Designing a nanobody against a DUF4224 domain-containing protein

The site on this DUF4224 domain-containing protein from Neisseriaceae mixes helices with loops, and nonpolar side chains with polar and charged ones. A binder must bury greasy surface while replacing the hydrogen bonds that polar groups lose when water is displaced. All structures and binding outcomes here come from computer prediction, not from experiment.

Target sequence: MTNTFLTREETVQLTGRKQPKKQAETLRKNGIPFFTNAAGYPVVSRSVLEGKPQKHKPDKPRWQPAV

Starting nanobody (VHH): QVQLVESGGGSVQAGGSLRLSCAASGNTDGIIAYGWFRQAPGKEREGVAALLPIIGSTYYADSVKGRFTVSLDNAKNTVYLQMNSLKPEDTALYYCAAADIGNWSRNPGGIRYNYWGQGTQVTVSA

Modelled complex:
Amino acid sequence: MTNTFLTREETVQLTGRKQPKKQAETLRKNGIPFFTNAAGYPVVSRSVLEGKPQKHKPDKPRWQPAV
Amino acid sequence: QVQLVESGGGSVQAGGSLRLSCAASGNTDGIIAYGWFRQAPGKEREGVAALLPIIGSTYYADSVKGRFTVSLDNAKNTVYLQMNSLKPEDTALYYCAAADIGNWSRNPGGIRYNYWGQGTQVTVSA
Repeated sequence: MTNTFLTREETVQLTGRKQPKKQAETLRKNGIPFFTNAAGYPVVSRSVLEGKPQKHKPDKPRWQPAV
Repeated sequence: QVQLVESGGGSVQAGGSLRLSCAASGNTDGIIAYGWFRQAPGKEREGVAALLPIIGSTYYADSVKGRFTVSLDNAKNTVYLQMNSLKPEDTALYYCAAADIGNWSRNPGGIRYNYWGQGTQVTVSA
């Protein structure tokens, strides 16, 4: 079983911010959807990070077919 | 800000192994991807491997699948590239790179790495 939503620690890793208002600001700025729980913390679905695979030939200095 | 310092490069005979290290220092909160890239003389820089710390996913170029393994030691903020069964065509300058949320893309090929190390040379003799 995997968690449907990021943990608080994972949300800190994602946003680089520890304060919930700053986390929400960062998520909005980058167009990442979230809900706010009763404690005021943003809740982000893990599926936001999972991306869809694309069938492209890698040909540039950036390598990342699945993210 | 994050600084990346690679180490572990060197010379090895074909079929040998090397382990590269990339020490991340500074504030690593907000880093959403680490990557290894390489550039051989006269060629474009190419992606080798990537690791997404939050979901634990790893990705490899076809040319290195089954031979290279990327990993992260969170306690040391150090990314490793274990390179096995090395071939002369693996000879290159290897770079560690990192990306933050501002460079995130839903398209898997769209992540742009905005922090780079200085590079470490790997030379594989026939």

Numbering runs sequentially along each chain rather than following an antibody scheme. Target residues are always marked as such, and all others belong to the nanobody. Each design is made from and compared with the template, meaning the best design so far.

The first mutation is G30Y in CDR1. The starting nanobody has no reliable placement on the target, so the glycine has no known partners. The change is predicted to diminish binding. The placement stays uncertain, leaving no contacts to explain why, and the template is unchanged.

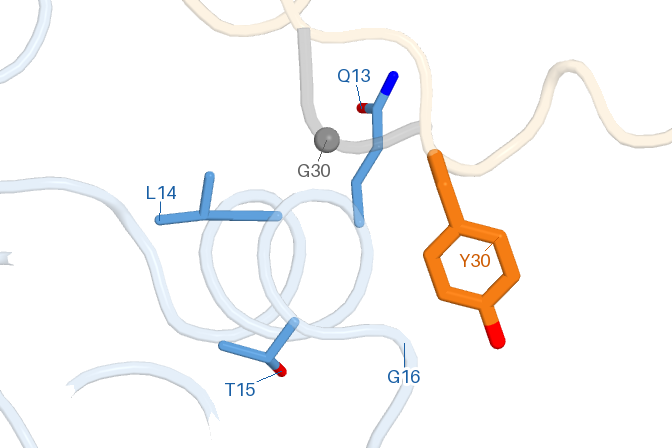
G30Y near target Q13 to G16, with the old side chain gray, the new one orange and target residues blue. Each close-up shows one of several predicted models, with close polar atoms joined by dashes; a bond that most other predictions lack is treated as absent in the text.

I111M changes a CDR3 residue whose contacts are likewise unknown. This is predicted to boost binding, and the design becomes the template. A credible complex appears, with M111 just grazing target L49, R62 and Q64. Such light contact hardly explains the gain, though flexible, unbranched methionine may help the loop settle.

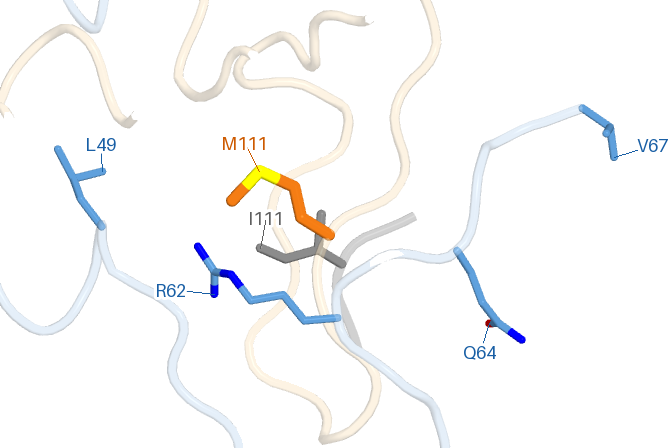
I111M with target L49, R62, Q64 and V67.

N107Y and G110D come together in CDR3, where N107 has no consistent partner and G110 brushes target P61 and R62. The pair is predicted to boost binding, and both mutations join the template. Y107 lies against target K52 and Q54, while D110 makes no lasting contact. R106 gains a backbone hydrogen bond with target K52, and L52 loses its packing against target E50. An aromatic ring suits the long carbon stretch of a lysine, but credit cannot be divided between the mutations.

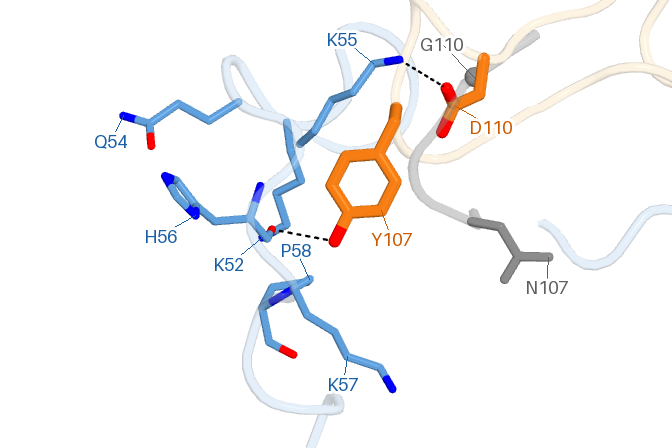
N107Y and G110D near target K52 and Q54, with the old binder laid onto the new pose.

S57Y replaces a CDR2 serine that hydrogen-bonds to target E50. Predicted binding is greatly diminished, so serine stays. Tyrosine still makes the bond and adds packing, and CDR1 gains contacts with target Q13 and L14, but W104 comes away from target G31, I32 and P33. The bulky ring probably tilts the nanobody, trading a valuable contact for poorer ones.

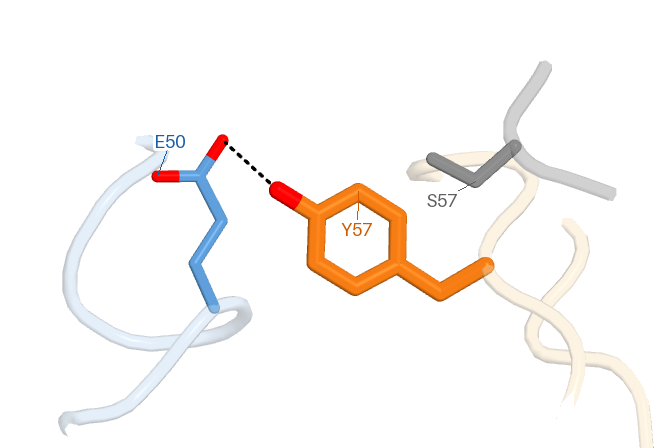
S57Y with target E50.

G30N alters a glycine that, in the current template, forms a backbone hydrogen bond with target Q13. The mutation is predicted to diminish binding severely and is dropped. No reliable complex remains. Since tyrosine also fared badly, this position may need glycine's small size or backbone freedom.

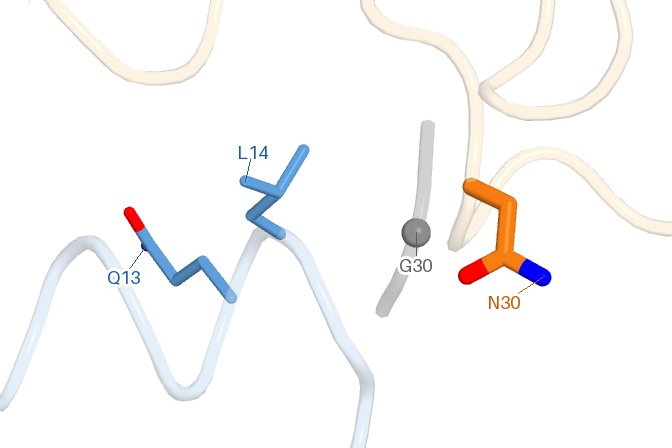
G30N with target Q13 and L14.

I54V trims a CDR2 residue nestled among target L6, E10, Q13, L14 and L49. The trim is predicted to diminish binding, and isoleucine is kept. Valine reaches the same neighbors, but W104 loses its contact with target P33 and its hydrogen bond to the backbone of target V48. Filling this leucine-rich patch less fully may unsettle the wider interface.

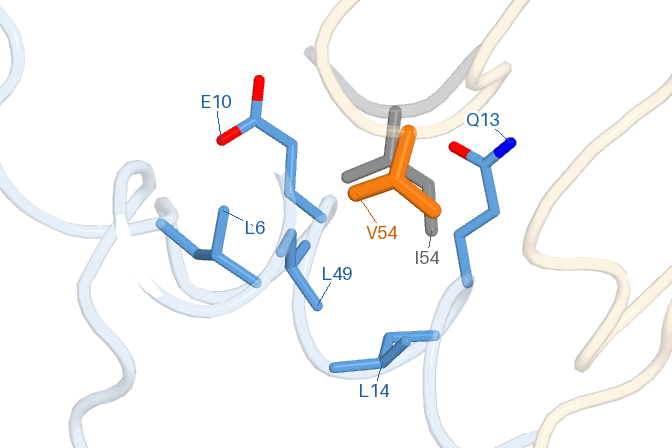
I54V with target L6, E10, Q13, L14 and L49.

I54N puts an amide in place of the same isoleucine. A steep fall in binding is predicted, and the template stands. The nanobody no longer has a dependable position, plausibly because burying a polar group against leucines costs hydrogen bonds to water without replacing them.

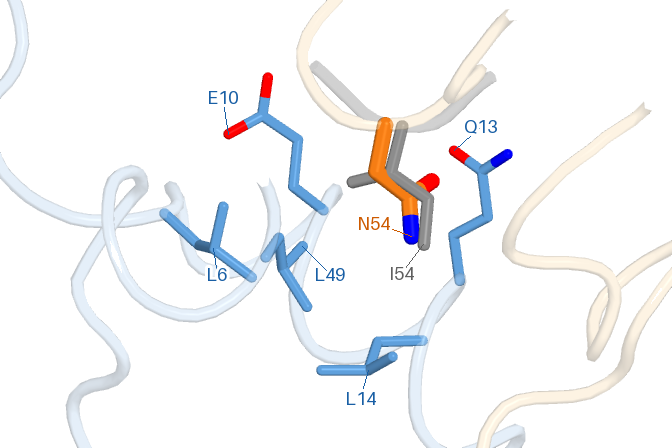
I54N laid onto the earlier design's pose, with target L6, E10, Q13, L14 and L49.

Y107F removes the hydroxyl from the ring resting on target K52 and Q54. Binding is predicted to stay about the same, so tyrosine remains. F107 meets target K52 and P53, and the hydrogen bond from W104 moves from the backbone of target V48 to that of target N30. R106 loses its bond to target K52, and P108 leaves target G51. The hydroxyl seems dispensable, and these small rearrangements tolerable.

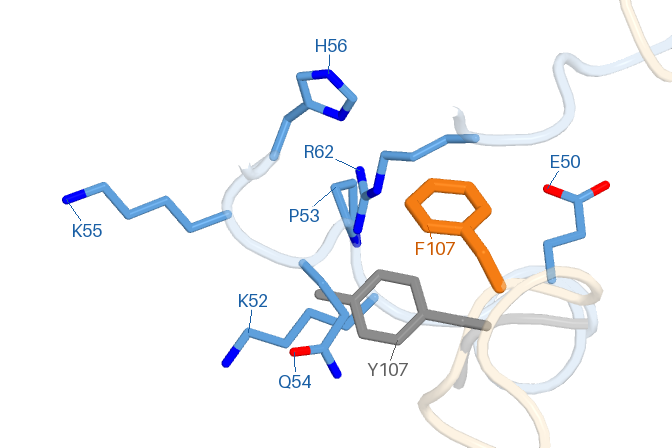
Y107F with target E50 and K52 to H56.

P53E replaces a CDR2 proline that only skims target Q13. It is predicted to diminish binding sharply and is set aside. The complex becomes uncertain. So faint a contact cannot account for this; proline may instead shape the loop that presents I54, or the new charge may be unwelcome.

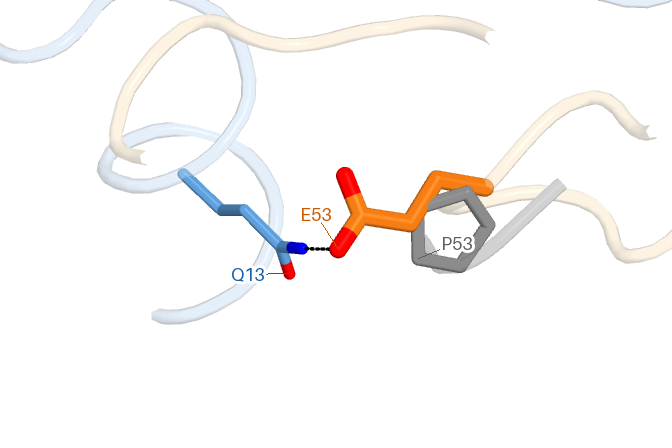
P53E with target Q13.

W104Y is paired with Y107H. W104 covers target G31, I32, P33 and V48 and hydrogen-bonds to the backbone of the last, while Y107 rests on target K52 and Q54. Together they are predicted to diminish binding, and neither is kept. Y104 retains the bond and contacts target I32, V48 and L49, but not G31 or P33. H107 packs and hydrogen-bonds with target H56, and the links from R106 and P108 to target K52 and G51 disappear. Either smaller ring could be responsible.

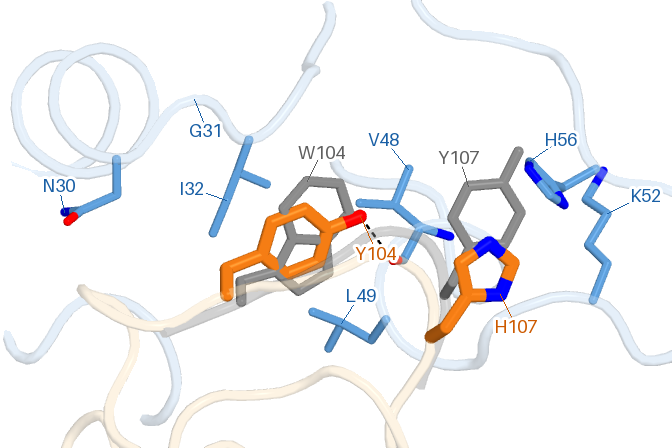
W104Y and Y107H with target I32, V48, L49, K52 and H56.

Y59N shortens a CDR2 residue that hydrogen-bonds to the backbone of target E50. The prediction is much diminished binding, so tyrosine stays. N59 makes only glancing contact with target W63, and the nanobody shifts. CDR1 gains contacts with target Q13 and L14, while S57 loses target E50, I101 loses target I32 and W104 loses target G31. Asparagine probably lacks the reach and bulk to brace this side.

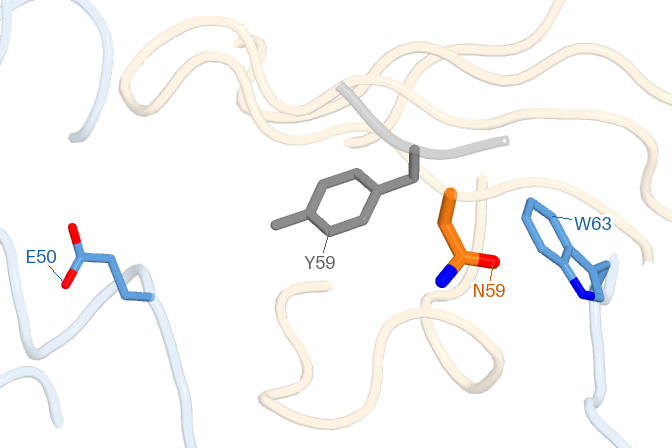
Y59N with target E50 and W63.

I101S changes a CDR3 residue seated against target L14, N30 and I32. This is predicted to diminish binding drastically, and the template is retained. No trustworthy placement survives, as one might expect if a small polar side chain leaves a gap in a largely nonpolar contact.

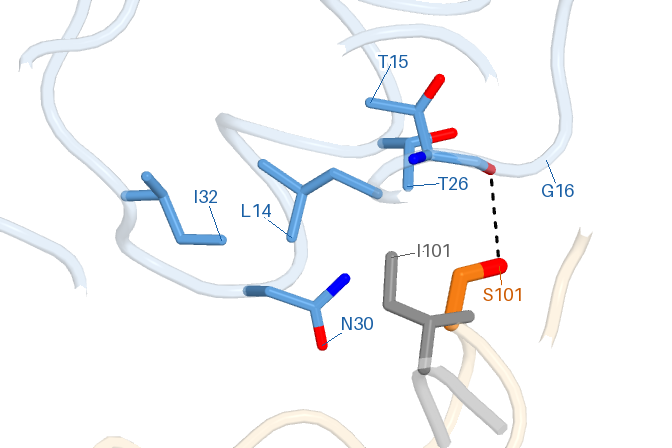
I101S with target L14, N30 and I32.

S57R is combined with Y107F, altering the hydrogen bond to target E50 and the ring on target K52 and Q54. The combination is predicted to diminish binding and is discarded. Despite its opposite charge, R57 hardly meets target E50. F107 keeps only target Q54, and W104 loses target G31 and P33. Because Y107F alone made little difference, the long arginine is the likelier cause.

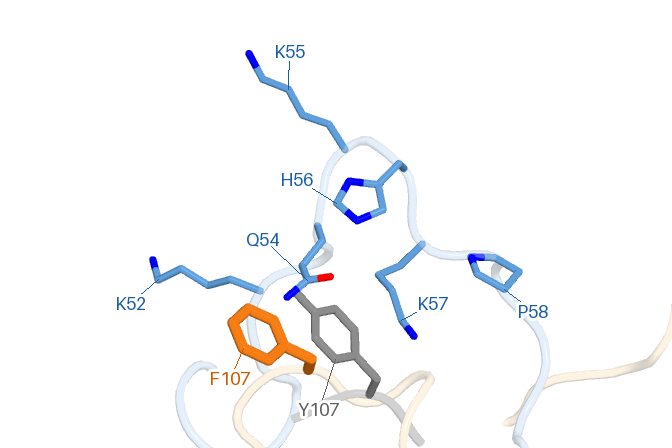
Y107F with target K52 and Q54 to P58.

R106Y replaces an arginine that shares a backbone hydrogen bond with target K52, although their positive charges sit close together. Binding is predicted to diminish heavily, so arginine stays. Y106 merely brushes target V48 and G51. CDR1 again gains contacts with target Q13 and L14, but D29 leaves target G16, S57 leaves target E50 and W104 leaves target G31. Any relief of repulsion seems outweighed by a poorer fit.

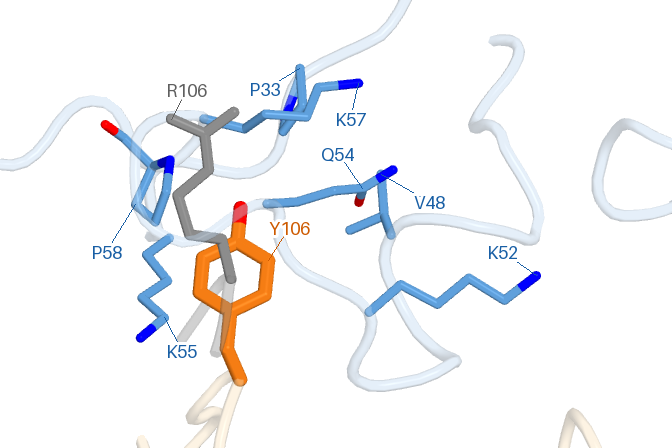
R106Y with target P33, V48, K52 and Q54.

I54P and P108F change the isoleucine in the target's leucine-rich patch and a CDR3 proline lying against target G51. The two are predicted to diminish binding greatly, and both are dropped. The placement becomes unreliable. Earlier substitutions make position 54 a suspect, but reshaping either loop could be enough.

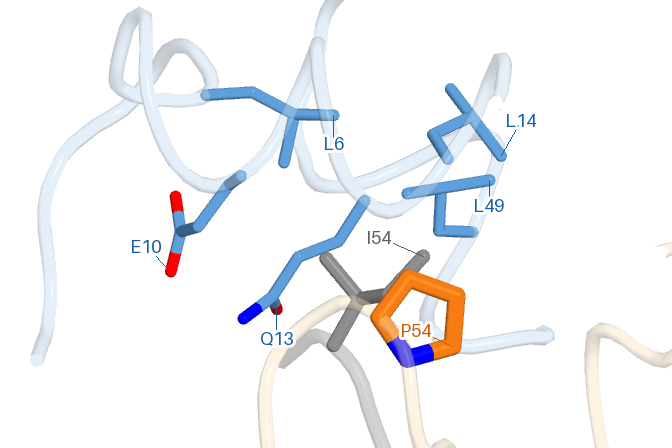
I54P with target L6, E10, Q13, L14 and L49.

P53T accompanies R106I, replacing the proline that skims target Q13 and the arginine bonded to target K52. Predicted binding drops a long way, and the template holds. T53 still skims target Q13 and I106 rests on target G51, but the nanobody shifts. CDR1 gains contacts with target Q13 and L14, as S57 loses target E50 and W104 loses target G31 and P33. Each position has also suffered from a lone mutation, so either may contribute.

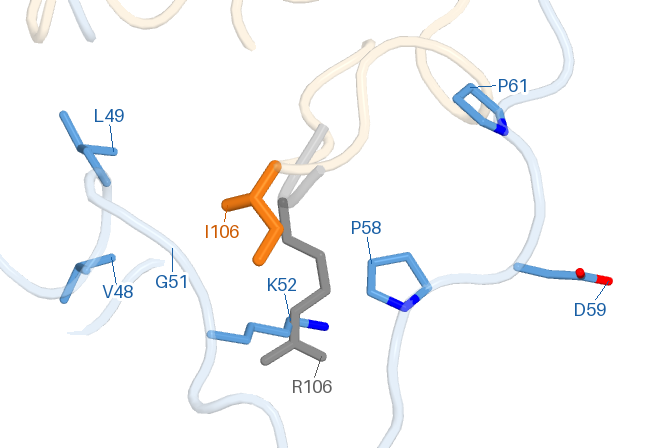
R106I with target V48, L49, G51 and K52.

D29Y replaces a CDR1 aspartate lying against target G16. It is predicted to boost binding and enters the template. Y29 spreads across target V12, Q13 and G16, and the backbone of T28 gains a hydrogen bond to target Q13, although Y107 loses target Q54. The ring probably covers this helix end better than a short, charged side chain. Unlike the earlier CDR1 gains, this one leaves W104 in place.

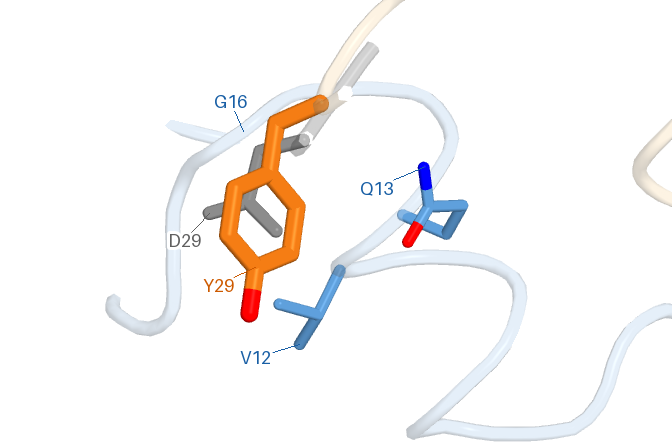
D29Y with target V12, Q13 and G16.

L52K and S57P alter a CDR2 leucine lightly touching target L49 and E50 and the serine bonded to target E50. The pair is predicted to diminish binding steeply and is not kept. No dependable complex forms. Proline cannot donate serine's hydrogen bond, and lysine may bury a charge, but the effects cannot be separated.

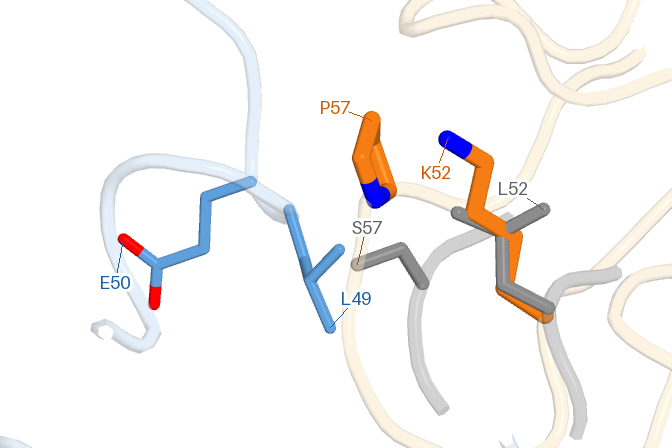
L52K and S57P with target L49 and E50.

S57N exchanges the serine bonded to target E50 for an amide. A boost in binding is predicted, and the mutation is carried forward. N57 keeps the hydrogen bond, and Y107 regains target Q54. Asparagine may reach the glutamate more comfortably than serine, without the bulk of tyrosine or arginine.

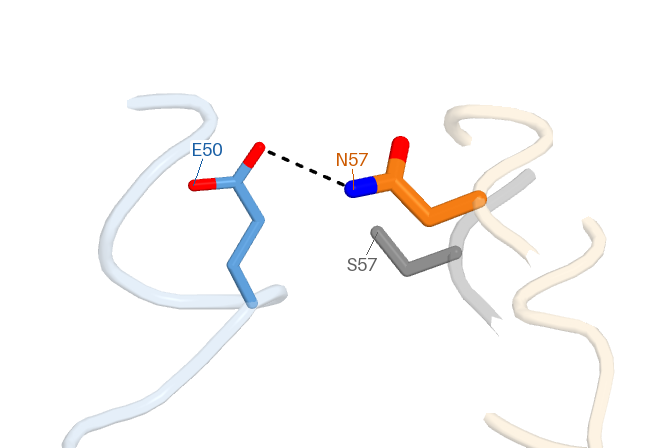
S57N with target E50.

The best design overall carries D29Y, S57N, N107Y, G110D and I111M. It is predicted to bind far better than the start, though its modelled interface is only moderately certain.

Final sequence: QVQLVESGGGSVQAGGSLRLSCAASGNTYGIIAYGWFRQAPGKEREGVAALLPIIGNTYYADSVKGRFTVSLDNAKNTVYLQMNSLKPEDTALYYCAAADIGNWSRYPGDMRYNYWGQGTQVTVSA

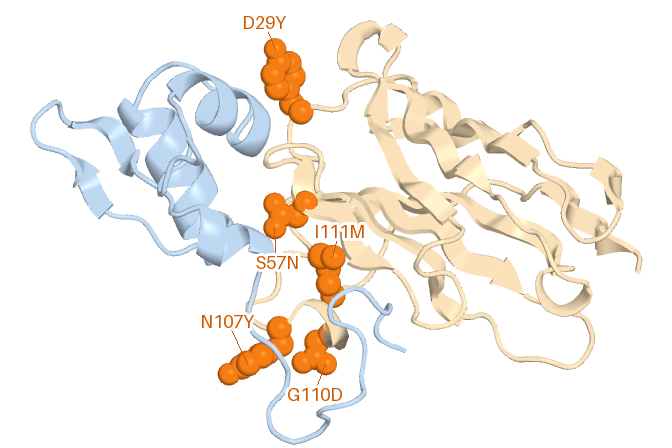
The final complex, with the target pale blue, the binder pale orange and side chains that differ from the start as orange spheres.

The predictions favor well-fitted nonpolar side chains at the heart of this interface: I54 against target L6, L14 and L49, I101 against target L14 and I32, and W104 across target G31 to P33 and V48. Around these, they favor an aromatic ring at 29 over target V12 to G16, glycine at 30 beside target Q13, and a compact hydrogen-bond donor at 57 for target E50. Position 107 takes tyrosine or phenylalanine against target K52. Y59, which ends up against target W63, is worth keeping, as are P53, R106 and M111, even though contacts explain their value less well.

The predictions argue against smaller or polar residues at 54 and 101, bulky ones at 57, and replacing R106 merely to remove a like charge. They also disfavor new contacts that come at the price of pulling W104 from its seat.